The site to be covered on this Fusobacterium ASCH domain-containing protein mixes loops and strands, and sets tryptophans and aliphatic side chains among charges of both signs. A partner has to shield the greasy parts from water without leaving polar groups buried and unsatisfied. Here the candidate is a 94-residue minibinder. All structures and effects on binding are computer predictions, not measurements.

Target sequence: MENTKVKGLLLSWKPEVSVWDYEKVYSDIQNGKKVKTIGWRTRALQEVKIGMEVFIMKLGEEPKGIIAHGHVVKGPYLENETYYVDIEFDSIQNTNNEKEIISLAELKNKFKSKTWDSQGDAVGSYIDETILPELKEMWDELVKKDK

Starting binder sequence: MEVVKVFEEFKGGEIHFSADSEAKRLRLEREVKKARKKFVKELKHLVDGMLELDIRFEGNKIVIDVSGVPEDLKNEIIERFGKRVVKVVKEVLR

Modelled complex:
Amino acid sequence: MENTKVKGLLLSWKPEVSVWDYEKVYSDIQNGKKVKTIGWRTRALQEVKIGMEVFIMKLGEEPKGIIAHGHVVKGPYLENETYYVDIEFDSIQNTNNEKEIISLAELKNKFKSKTWDSQGDAVGSYIDETILPELKEMWDELVKKDK
Amino acid sequence: MEVVKVFEEFKGGEIHFSADSEAKRLRLEREVKKARKKFVKELKHLVDGMLELDIRFEGNKIVIDVSGVPEDLKNEIIERFGKRVVKVVKEVLR
Repeated sequence: MENTKVKGLLLSWKPEVSVWDYEKVYSDIQNGKKVKTIGWRTRALQEVKIGMEVFIMKLGEEPKGIIAHGHVVKGPYLENETYYVDIEFDSIQNTNNEKEIISLAELKNKFKSKTWDSQGDAVGSYIDETILPELKEMWDELVKKDK
Repeated sequence: MEVVKVFEEFKGGEIHFSADSEAKRLRLEREVKKARKKFVKELKHLVDGMLELDIRFEGNKIVIDVSGVPEDLKNEIIERFGKRVVKVVKEVLR
């Protein structure tokens, strides 16, 4: 059995309905700080583990796509009948610049086997092992270009 | 007229109103969603995490719910946002 993470976690943020201090996370990472977000909801994702890779999908507003990467540092934990994780972010992009994100259109075109923008999956879904390595490579290349 | 009835304590975040046309319901929906967007921006400095503010429109009822926070903070958020929604309902339906 591989000791490498088999799946990743896709979580979503809809700026018009979700309270997340994106600007603070962005600023902290730009200033070289490690930063956590505590209490990200992960409905029905009880198999989540510490160290699992996390991607954040911005939905609700254009441009839509993957805007951040990190990993689980705590959870899953149950509170008030809802599952949560805490995430430590290592990279985050300017969400208003389509060149700095992996667009939703690109994800749908390249990885047709996964639903990226389902309303039900907005609180969490797995990124399966056939997708995760290539997705991470795309992300790493994107982040390297922005330095 | 008090066709707009507000849950006295905002328990569960229910706001009842009476609109006499579909056009008014649609306008109300738009204005409440604008209020949510503004309120969400105001909240992000008060929480160290991620939460969702949900709104459902069920005929002549608006239901507000919050997930991702402790119950005492949840009730405070629902109460604060509910008061804003009541103002919007009164303005749109006056």

The starting design, our initial baseline, has no reliable placement on the target. The first variant swaps K to R at position 44, in a binder loop, and L to R at position 53, in strand 3. It underperforms in silico. Neither design docks convincingly, so contacts cannot explain the difference.

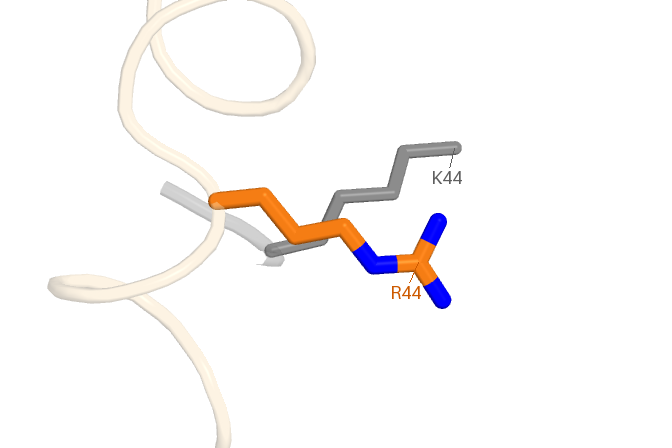
The K to R swap at position 44, with the old binder laid onto the new pose; old side chains are gray, new ones orange and target residues blue, though none is near enough to draw here. In every panel, a dashed line is a polar contact in that particular model; the text follows the consensus of the predictions, so the two can differ.

Swapping D to A at loop position 48 also gives a poorer predicted binder. A carboxylate is gone, but the placement remains too uncertain to say why that matters.

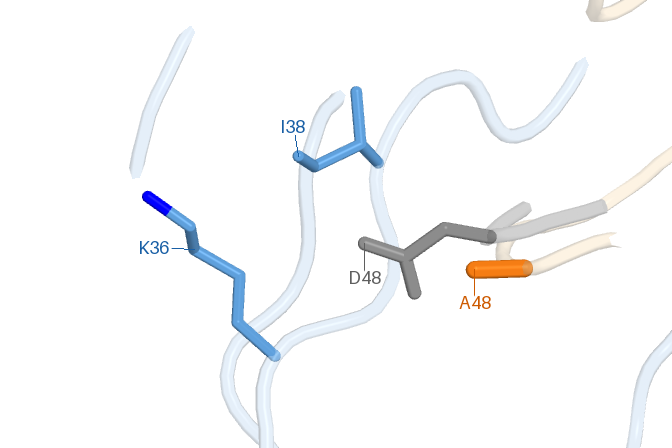
D to A at position 48, with target K36 and I38.

With G to L at loop position 68, the variant underperforms in silico. Leucine adds bulk and restricts the backbone, though again there is no dependable interface to inspect.

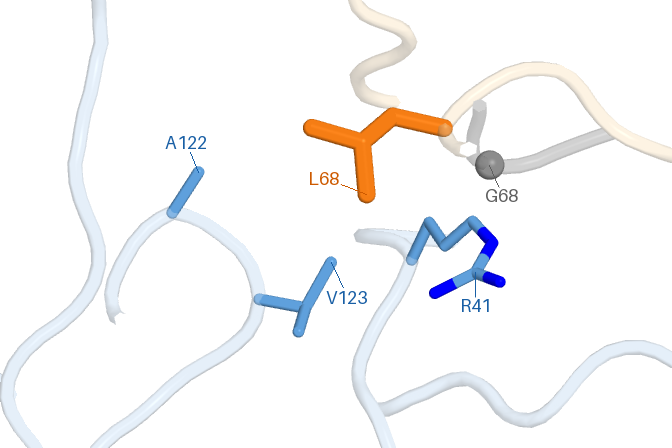
G to L at position 68, with the old binder laid onto the new pose beside target R41, A122 and V123.

S to Y at position 67, in strand 4, outperforms the baseline in silico and is carried forward. A defined complex now emerges, with the tyrosine resting against target R41 and T82. Its ring plausibly offers the long arginine side chain a broad surface that serine cannot supply.

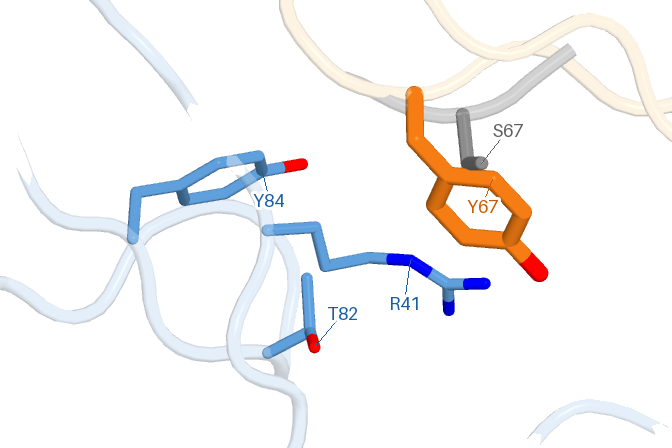
S to Y at position 67, with target R41, T82 and Y84.

Combining R to F at position 36, in helix 1, with M to S at position 50, in strand 3, makes a far poorer predicted binder. In the baseline, binder R36 leans on target V17, while binder M50 nestles against target S18, W20 and W40 and shares a backbone hydrogen bond with target I38. The variant loses its defined placement. Serine is probably too small and polar for the tryptophans, but either swap could be responsible.

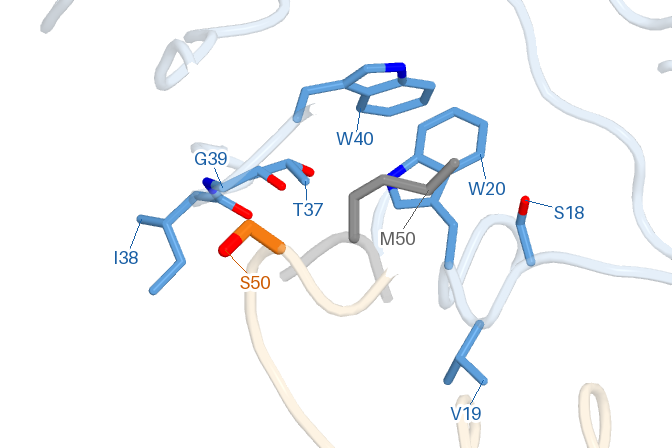
M to S at position 50, laid onto the earlier design's pose, with target residues including S18, W20, I38 and W40.

A conservative pair, R to K at position 36 and M to L at position 50, also underperforms badly in silico. Charge and hydrophobicity are preserved, yet the docking again becomes uncertain. Side-chain shape may matter at one position or both.

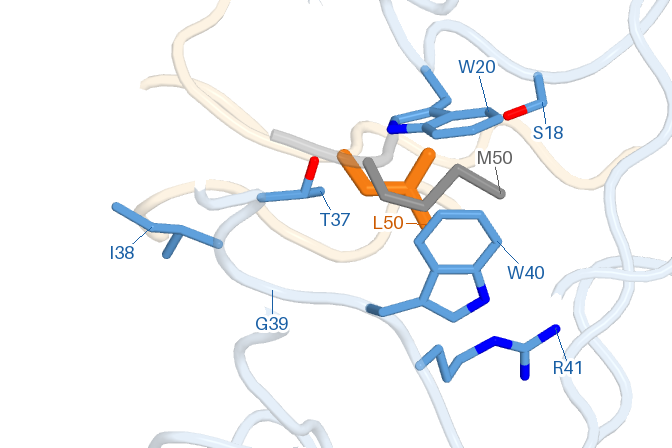
M to L at position 50, with target residues including W20, T37 and W40.

M to I at position 50, on its own, yields a better predicted binder and the new baseline. Isoleucine keeps the contacts methionine made and adds target T37. Being branched next to the backbone, it suits a strand, and may present a firmer hydrophobic surface to the tryptophans. The gain comes despite losses elsewhere: the salt bridge from binder K37 to target E61, the packing of binder V40 against target S18, and the hydrogen bond from the binder's G68 backbone to target Y84.

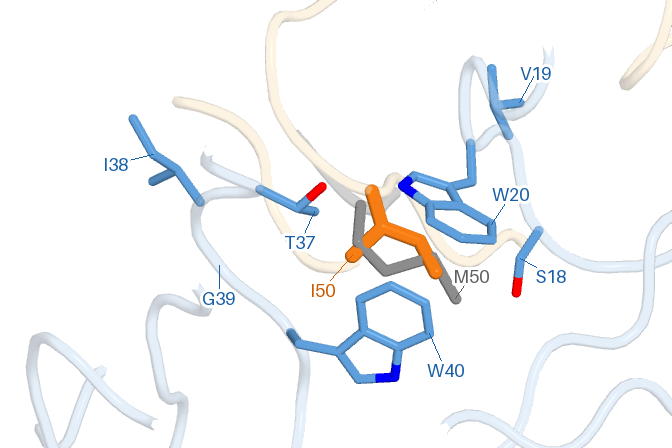
M to I at position 50, with target residues including S18, W20, T37 and W40.

Changing E to Q at position 52, in strand 3, leaves predicted binding about level, and the baseline stands. The glutamate's salt bridge to target R41 gives way to glancing contacts with target V17, S18, R41, D121 and A122. Salt bridges gained from binder R36 to target D121 and from binder K37 to target E61 may compensate.

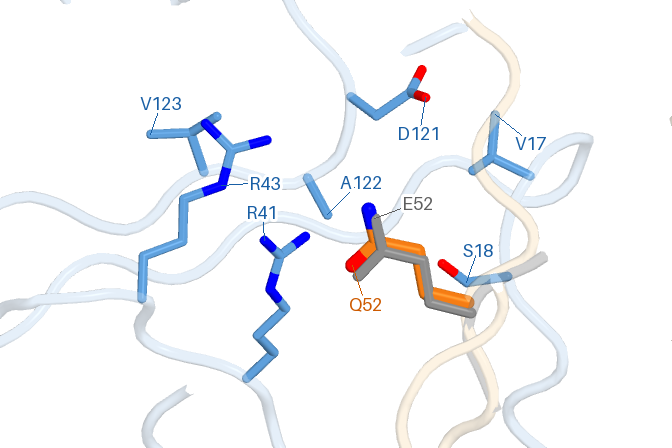
E to Q at position 52, with target residues including V17, S18, R41 and D121.

Two swaps in strand 3, L to Y at position 51 and D to M at position 54, together outperform the baseline by a wide margin in silico, and both are kept. Tyrosine does what leucine did, lying against target V19 and pairing with its backbone. The aspartate sat close to target D121, like charge against like, whereas methionine only brushes target V17, R41 and D121. Relief of that repulsion is an attractive explanation, although neither swap is tested alone. Meanwhile, binder R36 loosens from target V17, binder V40 leaves target V19, and binder K44 loses a salt bridge to target E23.

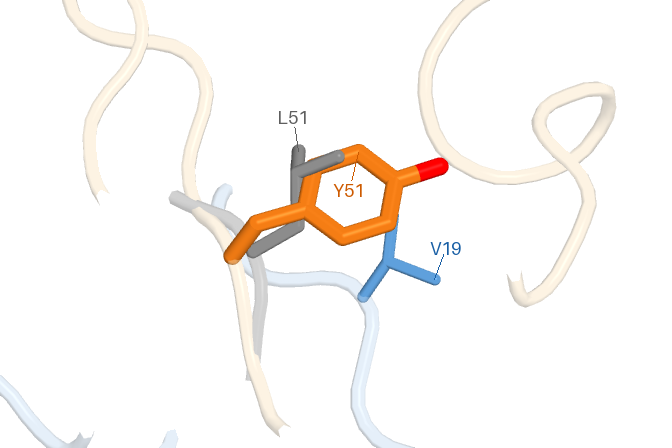
L to Y at position 51, with target V19.

The variant with F to K at position 10, in strand 1, and R to Q at position 36 is a much poorer predicted binder. It has no trustworthy placement, although binder F10 made no consistent target contact and binder R36 only grazed target E16 and V17. Those contacts explain little; losing the phenylalanine might disturb the binder's own fold.

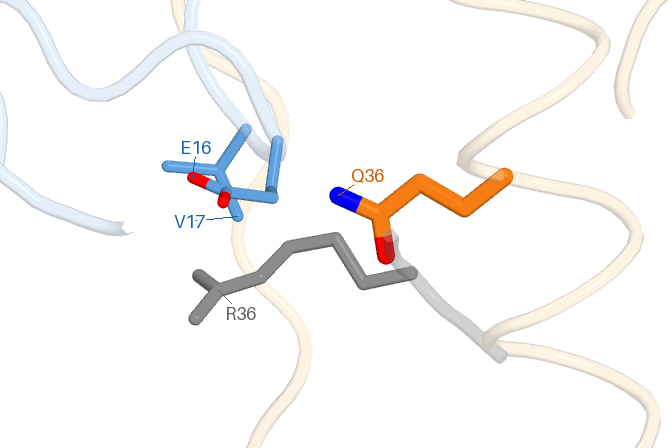
R to Q at position 36, with target E16 and V17.

E to S at position 52 underperforms sharply in silico. The baseline glutamate lies against target V17, S18 and R41 and pairs with the arginine's charge; with serine, the complex is no longer well defined. Since glutamine was tolerated on an earlier baseline, reach may matter here more than charge alone.

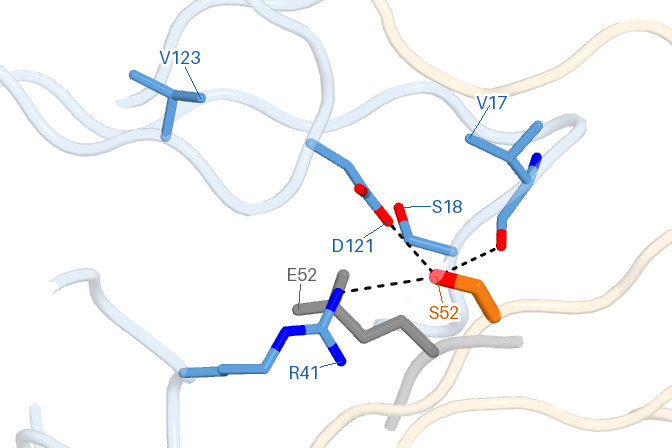
E to S at position 52, with target residues including V17, S18 and R41.

Swapping G to W at position 68 produces a far poorer predicted binder. Glycine only skims target Y84, whereas tryptophan presses against target I38, G39 and Y84, and binder V40 regains target V19. The added contacts do not explain the decline. Perhaps this loop needs a conformation, or a close approach, that glycine allows best.

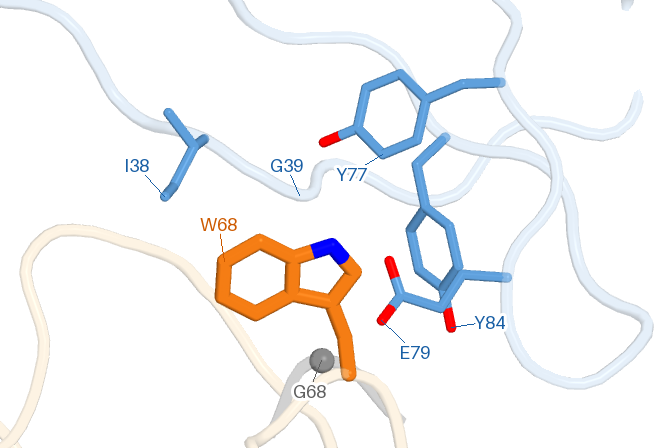
G to W at position 68, with target residues including I38, G39 and Y84.

F to Y at loop position 7, together with R to E at position 80 in helix 2, outperforms in silico, and both swaps join the baseline. Neither position touches the target consistently, before or after. An effect on the binder's fold or overall charge is possible, but the contacts offer no answer.

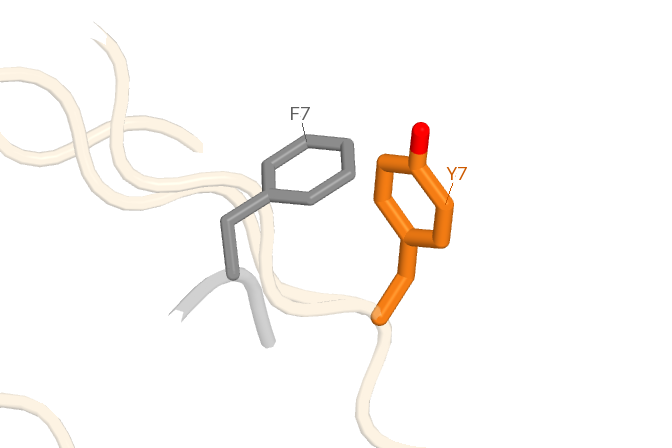
F to Y at position 7, with the old binder laid onto the new pose and no target residue near enough to draw.

Pairing V to E at position 40, in helix 1, with G to A at position 68 gives a much poorer predicted binder. In this baseline, binder V40 sits against target E16 and V17, and the binder's G68 backbone again hydrogen-bonds to target Y84. The variant has no settled docking. A carboxylate beside target E16 could be repelled, and alanine could strain the loop; the two effects cannot be separated.

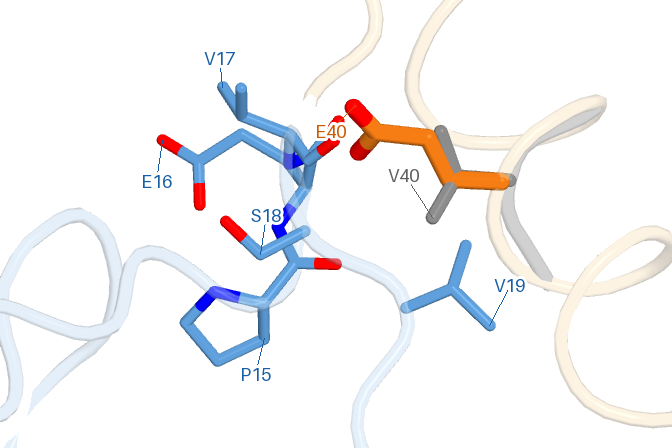
V to E at position 40, laid onto the earlier design's pose, with target P15 through V19.

D to Y at position 48 with G to T at position 68 underperforms heavily in silico. The backbone hydrogen bonds from these positions, to target I38 and Y84 respectively, both fade to faint contact, and binder H45 stops packing against target D21. Binder V40, K44 and V69 gain contacts with target V19, E23 and G39 respectively, but these apparently cannot make up for the disturbed loops.

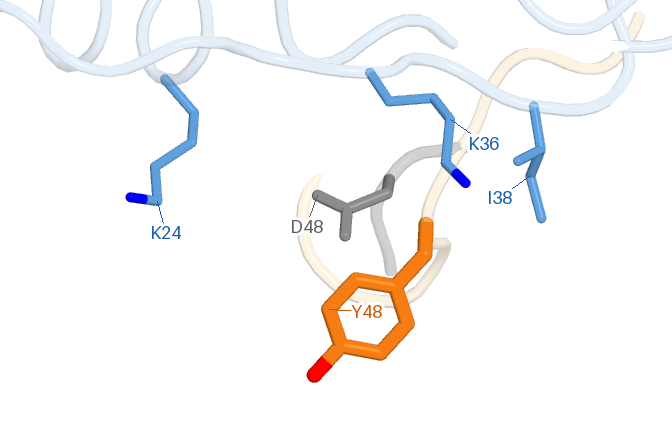
D to Y at position 48, with target K24, K36 and I38.

The best design overall carries Y7, I50, Y51, M54, Y67 and E80. It is a far better predicted binder than the start, with a confidently modelled interface.

Final binder sequence: MEVVKVYEEFKGGEIHFSADSEAKRLRLEREVKKARKKFVKELKHLVDGIYELMIRFEGNKIVIDVYGVPEDLKNEIIEEFGKRVVKVVKEVLR

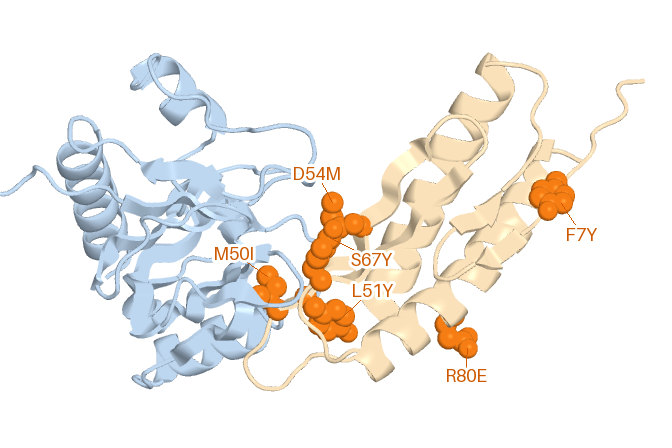
The final complex, with the target pale blue, the binder pale orange and side chains that differ from the start as orange spheres.

The predictions favor a binder that pairs backbone to backbone with this target: binder D48 and I50 with target I38, binder Y51 with target V19, and binder L53 with target V17. On that framework they favor a branched hydrophobe, isoleucine, at position 50 against target W20 and W40. Target R41 is best served by an aromatic ring at binder position 67 and a polar side chain of glutamate's length at position 52. Around the rim, binder K37 and V40 meet target E16, binder L43 covers target V19, and binder H45 hydrogen-bonds to target D21.

Binder position 68, whose backbone reaches target Y84, is best left as glycine, since every variant replacing it fares worse in silico. Shortening position 52 to serine is also disfavored. More tentatively, because the evidence comes from paired swaps, the predictions favor keeping binder R36 and avoiding acidic side chains at binder positions 40 and 54, which face target E16 and D121.